# An antibody against CcdB, one side chain at a time

How does an antibody hold a surface where charged groups sit beside aromatic rings and stretches of backbone? That is the problem posed by this site on the toxin CcdB from Alphaproteobacteria. Burying a nonpolar surface is generally favorable, but burying a polar group costs water contacts that something must replace.

Everything said here about binding comes from computation, with neither the structures nor the outcomes measured.

The target sequence: MKRFEVWKLATGDQPEQLVLVLQSERIDQIRTIVVAPLRPSTANLVIEKLTPQLSVQGTAYVALIPLMSAVDRRELIEKVDHAGQFDYEIMAALDRLFTGL

The starting antibody Fv: VH: DVQLQESGPSLVKPSQTLSLTCSVTGDSIDDGAWSWIRKFPGNRLEYMGYVSYDGVTNYNPSLKSRISITRDTSKNQYYLDLNSVTTEDTATYYCANDGLRYWGQGTLVTVSA VL: DIVLTQSPATLSVTPGNSVSLSCRASQSILKFLHWYQQKSHESPRLLIKAADSLMSGIPSRFSGSGSGTDFTLSINSVETEDFGMYFCQQGLSHPLTFGGGTKLEIK

Predicted complex (target, then binder):
Amino acid sequence: MKRFEVWKLATGDQPEQLVLVLQSERIDQIRTIVVAPLRPSTANLVIEKLTPQLSVQGTAYVALIPLMSAVDRRELIEKVDHAGQFDYEIMAALDRLFTGL
Amino acid sequence: DVQLQESGPSLVKPSQTLSLTCSVTGDSIDDGAWSWIRKFPGNRLEYMGYVSYDGVTNYNPSLKSRISITRDTSKNQYYLDLNSVTTEDTATYYCANDGLRYWGQGTLVTVSA
Amino acid sequence: DIVLTQSPATLSVTPGNSVSLSCRASQSILKFLHWYQQKSHESPRLLIKAADSLMSGIPSRFSGSGSGTDFTLSINSVETEDFGMYFCQQGLSHPLTFGGGTKLEIK
């Protein structure tokens, strides 16, 4: 699993949640991985500079960076895409979340 | 700093294969996706396609089966092959990283008898 | 394919004045619109991502706005180094596409 890959997350009763991998693949000694949820893009979900918009297989999503969490790596069941082209926006959102700048 | 550099012939005959190399320094092609773009005379830009770190390709349908983008991670290089060229393929060819943030300098390829 | 139409094709301006360049998409691309500058004998330079996010190192006189189908690149107080070609590019769906460009030239 590489940083900025998009995966399906197993969620018990509701299996098809997409997540964005935020953790570097160089940090693999931990059984968990830090991810952010992806939601279909709507105006209600956008918080300027904190929730970047991504295109995943031609469909617009919002990355909910403030709602990042650690999940067990085994819960990532299928790679769907990679969002490396949005690295600038994702890193800017992380920077803003942790520094306020 | 990421740097990309195109190399290859500047003149190709019609019906032959145009082959270009992009050499990448400052980043690994084992991460992200790696693109080819061309600019025709008259300033029209065309996105040609990419190869990703895992070998997945995505090609502009306008190029159909003529295009192939491949990579050699041991050399940190990726390649463009465009088959059956015509004079309409005369353009400046650029390589670019994921998100098209870093571009090579571009190389003019002329297709002429 | 998503078609991007840029207008005007050429824009003549006296340094110090402000200008706006238009990009219109054939269908909604939300905010997946990027702006590039290309000067003679150079490669394209990314100015603005996602309609309005200014890239690091780009002068603050550049700004972008818009969503959906109508987008604008604005240059406040044009400087002589700003003359050249400007392209918009959509990043929503493949194949990625570019606008036809606007040439910014000295009046």

Antibody residues carry H: or L: for the heavy or light chain and are numbered sequentially along each, without an antibody numbering scheme. Unprefixed residues belong to CcdB. Each step is compared with the reference, the best design so far, which is initially the starting Fv.

## The light-chain loops, CDR-H2 and CDR-H3

We begin with L:Phe32Tyr + L:Met55Leu, and predicted binding is sharply reduced. In the reference, L:Phe32 of CDR-L1 lies against Gln53, Leu54, Ser55, Ala60 and Phe86, while L:Met55 of CDR-L2 rests on Tyr88. The variant has no reliable binding geometry, so its contacts cannot be read. Tyrosine may bring a hydroxyl into a patch that cannot satisfy it, or branched leucine may fit Tyr88 less well than flexible methionine.

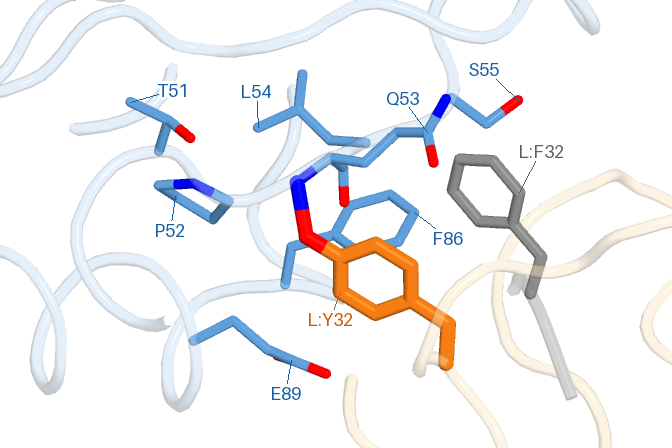
L:Phe32Tyr near Gln53, Leu54, Ser55 and Phe86, with the old side chain in gray, the new one in orange and target residues in blue. Here and below, any dashes link polar atoms that lie close in one sampled model; the text goes by what most predictions agree on, which may be fewer bonds.

Next, H:Tyr53Ile + H:Gly99Asp is predicted to be severely damaging. H:Tyr53 of CDR-H2 packs against Lys2, Glu5 and His82 and hydrogen-bonds to Glu5 and Lys79, whereas H:Gly99 of CDR-H3 only grazes Gln85. The variant cannot be placed with confidence. Isoleucine has neither ring nor hydroxyl, which is a plausible cause, although the new charge at H:99 could also contribute.

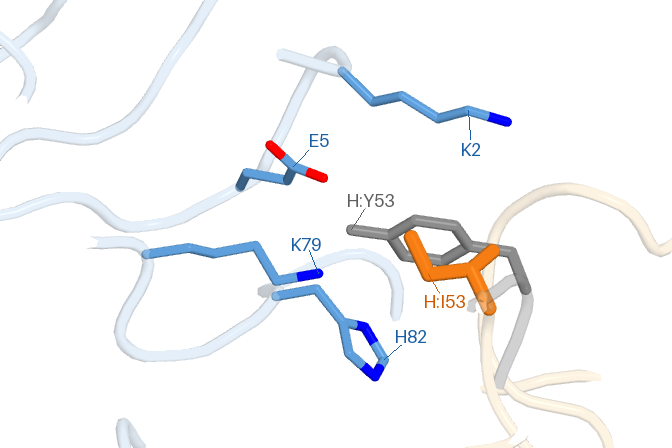
H:Tyr53Ile, laid onto the reference pose, with Lys2, Glu5, Lys79 and His82.

With H:Ser52Arg + L:Leu92Gln, the Fv is expected to be a much weaker binder. H:Ser52 has no steady partner in the reference, and L:Leu92 of CDR-L3 hydrogen-bonds to Ser55 through its backbone. Glutamine could in principle keep that bond, yet no dependable pose emerges. The difficulty may be the long, charged arginine or the loss of a nonpolar side chain at L:92.

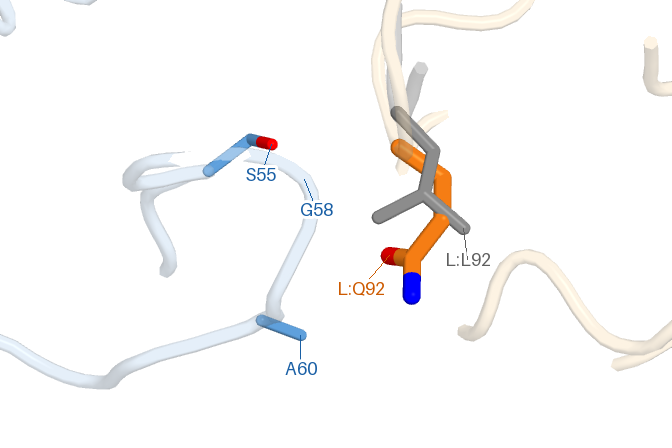
L:Leu92Gln beside Ser55, Gly58 and Ala60.

The pair H:Asp98Asn + L:Phe32Leu also reduces predicted binding greatly. H:Asp98 sits against Gly84 and Gln85 and hydrogen-bonds to the Gln85 backbone. Asparagine keeps its size but swaps an acceptor oxygen for a donor group, which may suit that backbone poorly. Leucine meanwhile reshapes the contact with Leu54 and Phe86. With the variant's placement uncertain, we cannot divide the blame.

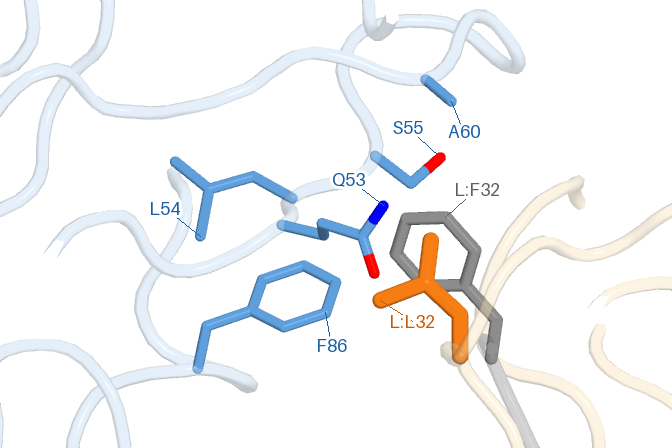
L:Phe32Leu among Gln53, Leu54, Ser55, Ala60 and Phe86.

## The helix at Tyr88 and the polar contacts

L:Ser56Thr, on its own, is predicted to be tolerated, with binding essentially unchanged. The backbone of this CDR-L2 residue hydrogen-bonds to Tyr88 both before and after, and threonine adds a side-chain hydrogen bond to the same residue. That bond brings no evident gain, perhaps because water serves these groups about as well. The reference keeps its serine.

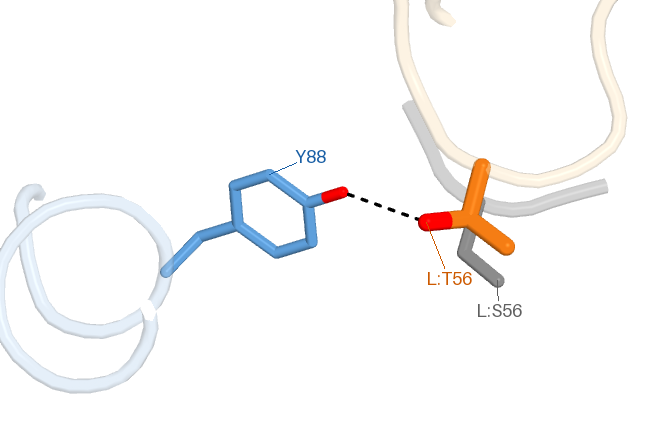
L:Ser56Thr next to Tyr88.

For H:Asp54Glu + L:Leu92Val, predicted binding falls steeply. H:Asp54 forms a salt bridge with Lys79, and glutamate keeps the charge but carries it farther out. Valine shortens L:92 and branches next to the backbone that bonds to Ser55. Both substitutions look conservative, yet the modelled complex no longer settles, suggesting that geometry matters at one or both positions.

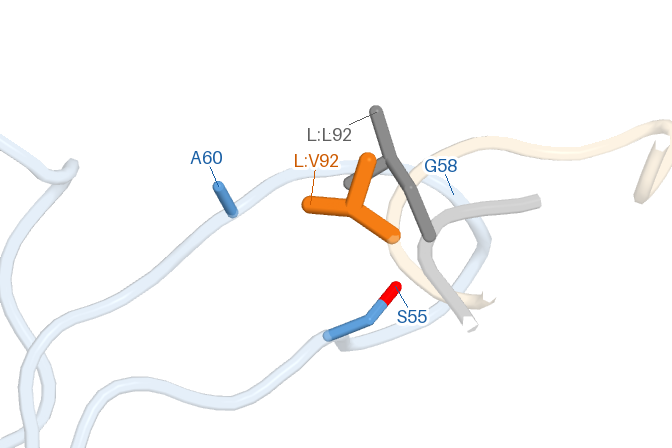
L:Leu92Val with Ser55, Gly58 and Ala60.

L:Phe32Gly + L:Lys49Tyr is expected to give a far weaker binder. L:Lys49 is a framework residue, but it reaches the target, hydrogen-bonding to the Gln85 backbone and forming a close salt bridge with Glu89. Tyrosine cannot supply that charge, and glycine removes the side chain that covers Leu54 and Phe86. Either loss could explain why no credible pose is found.

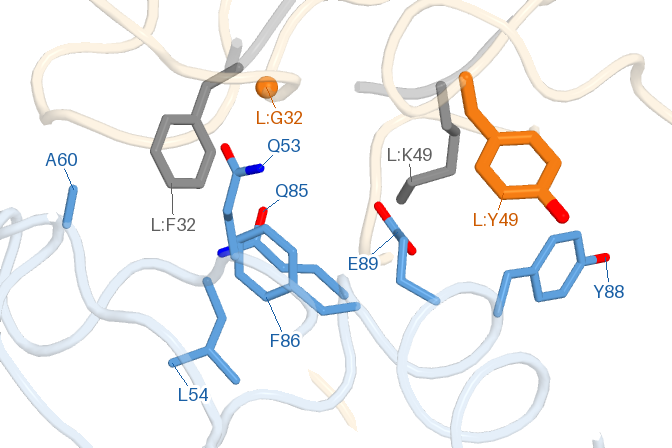
L:Phe32Gly + L:Lys49Tyr, with Leu54, Gln85, Phe86, Tyr88 and Glu89 among the surrounding residues.

In CDR-H3, H:Asp98Gly + H:Gly99Ser is predicted to be damaging, though less so than the earlier pairs. Glycine gives up the side chain that meets Gly84 and Gln85, and serine adds bulk where the loop just brushes Gln85. The binding geometry is again unresolved. Moving a glycine along a loop may also change the shapes it can adopt.

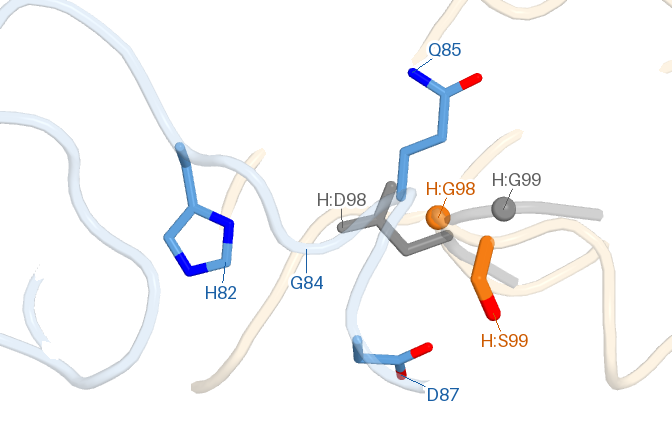
H:Asp98Gly + H:Gly99Ser near His82, Gly84, Gln85 and Asp87.

Under L:Phe32Ala + L:Leu92Ile, predicted binding is heavily reduced. Both positions face the target strand around Ser55. Alanine probably leaves much of the space beside Leu54 and Phe86 empty, while isoleucine moves the branch of L:92 closer to its hydrogen-bonded backbone. These remain inferences, since the variant has no trustworthy pose.

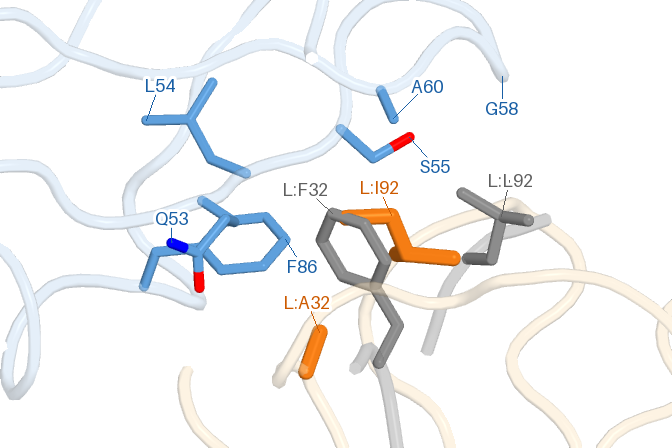
L:Phe32Ala + L:Leu92Ile facing Leu54, Ser55, Gly58, Ala60 and Phe86.

## Around His82 and Phe86

H:Ser52Leu + L:Gly91Ser is predicted to be advantageous. Where H:Ser52 had no lasting contact, leucine packs on His82. L:Ser91 keeps the glycine's faint contacts with Ser55 and Gln85 and now brushes Phe86, and L:Lys49 gains packing against Tyr88. The substitutions seem to fill spare room while preserving the existing anchors. Leucine offers the histidine a nonpolar surface without the charge of the arginine tried earlier, but its share of the gain is not isolated. Both substitutions enter the reference.

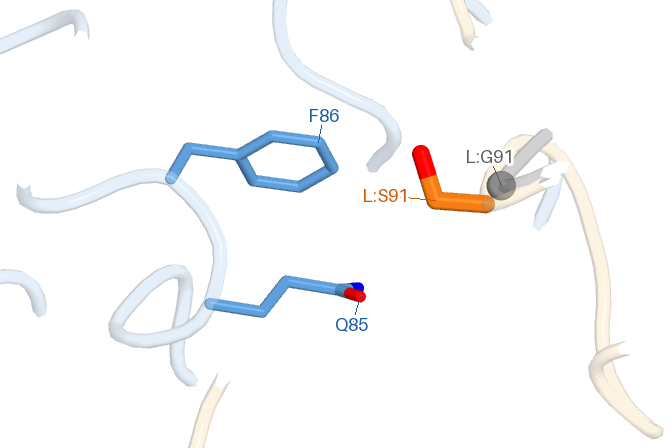
L:Gly91Ser beside Gln85 and Phe86.

On that background, H:Asp54Trp + L:Ser93Lys is predicted to be strongly damaging. Tryptophan packs on Lys79 and Asp81 but gives up the salt bridge, and L:Lys93 rests on Gly58, which serine scarcely reached. Elsewhere, H:Asp31 gains a hydrogen bond to His82, the L:Ser91 backbone bonds to Ser55, and L:Leu92 meets Ala60. However, H:Leu52 loses His82 and L:Lys49 loses Tyr88. The new contacts apparently do not repay the lost charge pair and packing.

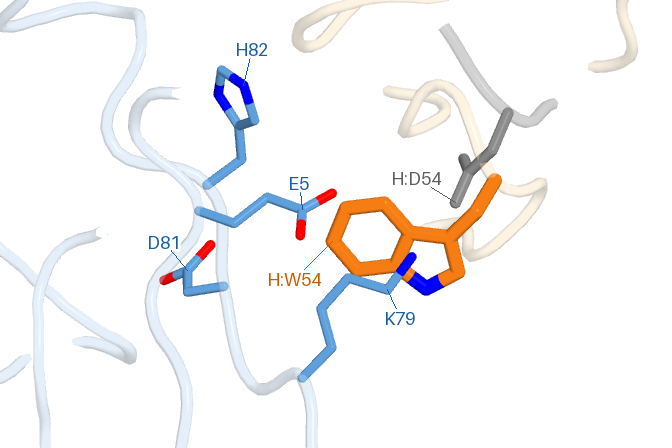
H:Asp54Trp with Glu5, Lys79, Asp81 and His82.

L:Phe32Ile + L:His94Tyr is expected to make a stronger binder. Isoleucine covers less of the target than phenylalanine, retaining Leu54 and Phe86, and L:Tyr94 lightly touches Gln85 where histidine had no steady contact. Nearby, L:Leu30 now packs on Ala60, L:Ala50 meets Glu89, and the L:Lys31 backbone hydrogen-bonds to Gln53. A more compact side chain may let its neighbors approach, although the tyrosine could share the credit.

So L:32 need not be aromatic. The earlier leucine variant had a different partner substitution and background, so it does not give us a clean comparison with isoleucine. The new pair is carried forward.

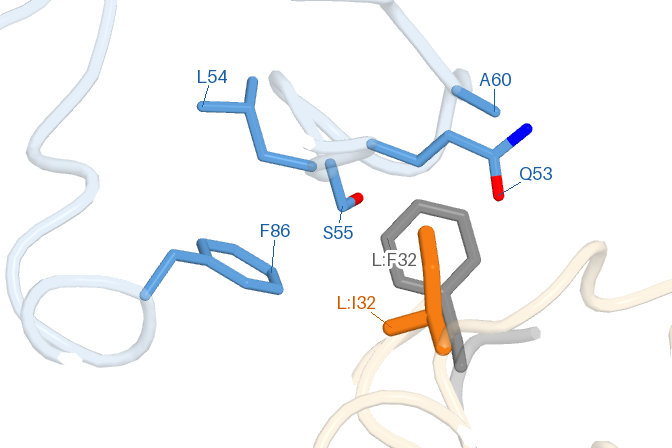
L:Phe32Ile with Gln53, Leu54, Ser55, Ala60 and Phe86.

## Lys79 and the surface around Ser55

With H:Asp54Ser + H:Gly99Ala, predicted binding drops far below that of the reference. Serine cannot form the salt bridge to Lys79, and alanine adds a methyl group at the glancing contact with Gln85. No convincing pose remains. Each position has now seen several replacements, all in unfavorable pairs, which argues for caution without proving either residue indispensable.

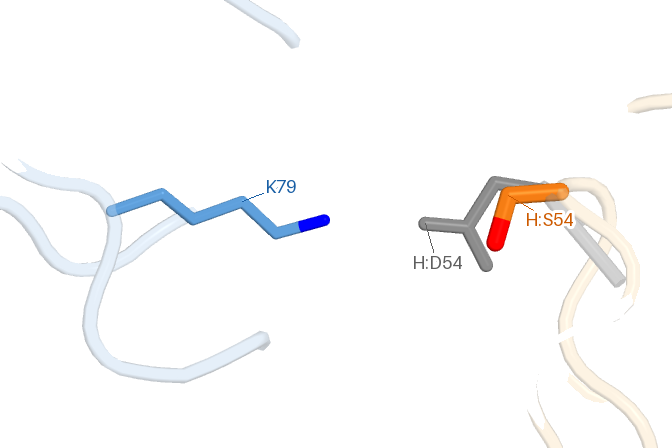
H:Asp54Ser, laid onto the reference pose, beside Lys79.

The single substitution L:Leu30Val improves predicted binding. Valine packs on Gln53 and Ala60 just as leucine does, so the differences appear around it. L:Ile32 now reaches Ser55, and L:Leu92 packs on Gly58 and Thr59, while the backbone bond from L:Lys31 to Gln53 disappears. The shorter side chain probably lets CDR-L1 and CDR-L3 sit more snugly. Here the gain belongs to one substitution, and it joins the reference.

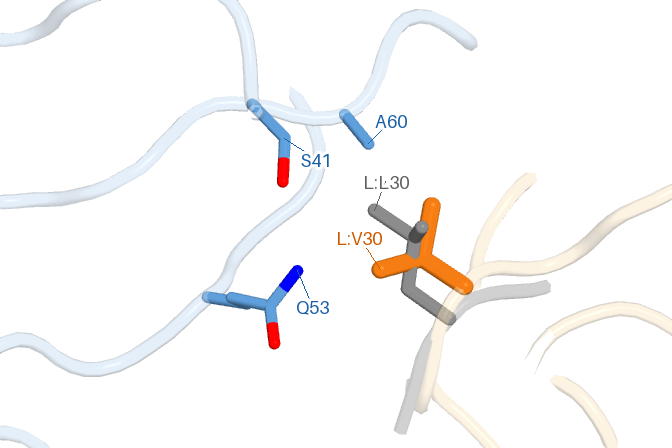
L:Leu30Val near Ser41, Gln53 and Ala60.

L:Ser91His + L:Leu92His is expected to yield a much weaker binder. In the current reference, L:Ser91 hydrogen-bonds to Gln85 and packs on Phe86, while L:Leu92 covers Gly58, Thr59 and Ala60 and keeps its backbone bond to Ser55. The variant's position on the target is uncertain. Adjacent polar rings may be too bulky for this close fit, and the reference stands.

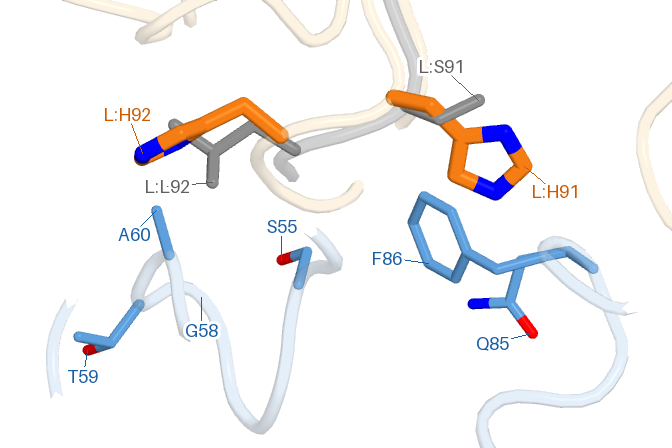
L:Ser91His + L:Leu92His with Ser55, Gly58, Thr59, Ala60, Gln85 and Phe86.

## What CcdB asks of a binder

The best design overall carries H:Ser52Leu + L:Leu30Val + L:Phe32Ile + L:Gly91Ser + L:His94Tyr. It is expected to be a much stronger binder than the starting Fv, and its interface is modelled with confidence.

Its sequence: VH: DVQLQESGPSLVKPSQTLSLTCSVTGDSIDDGAWSWIRKFPGNRLEYMGYVLYDGVTNYNPSLKSRISITRDTSKNQYYLDLNSVTTEDTATYYCANDGLRYWGQGTLVTVSA VL: DIVLTQSPATLSVTPGNSVSLSCRASQSIVKILHWYQQKSHESPRLLIKAADSLMSGIPSRFSGSGSGTDFTLSINSVETEDFGMYFCQQSLSYPLTFGGGTKLEIK

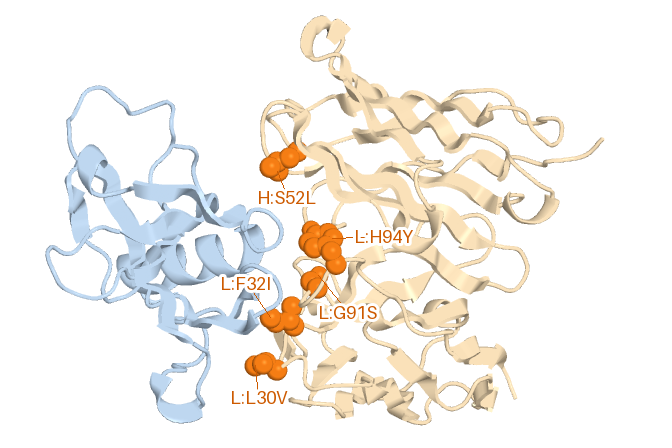
The whole final complex, with CcdB in pale blue, the Fv in pale orange and the side chains that differ from the start as orange spheres.

The predictions favor keeping the polar anchors: the ring and hydroxyl of H:Tyr53 by Glu5, Lys79 and His82, the short acid H:Asp54 opposite Lys79, H:Asp98 at the Gln85 backbone, and the positive L:Lys49 opposite Glu89. Tyr88 is held by L:Met55, L:Lys49, H:Arg101 and the backbone of L:56, where serine and threonine serve about equally.

Around these anchors, the predictions favor closely fitted aliphatic side chains: leucine at H:52 against His82, valine at L:30 against Gln53 and Ala60, isoleucine at L:32 against Leu54 and Phe86, and leucine at L:92 along Gly58 to Ala60. A small hydroxyl-bearing residue suits L:91, between Gln85 and Phe86.

They disfavor removing the charge pairs, cutting L:32 down to glycine or alanine, crowding L:91, and replacing H:Gly99 or L:Leu92. Those warnings come from paired substitutions, so each is provisional. Above all, they favor a good fit between neighboring loops and the target over extra bulk or an extra hydrogen bond for its own sake.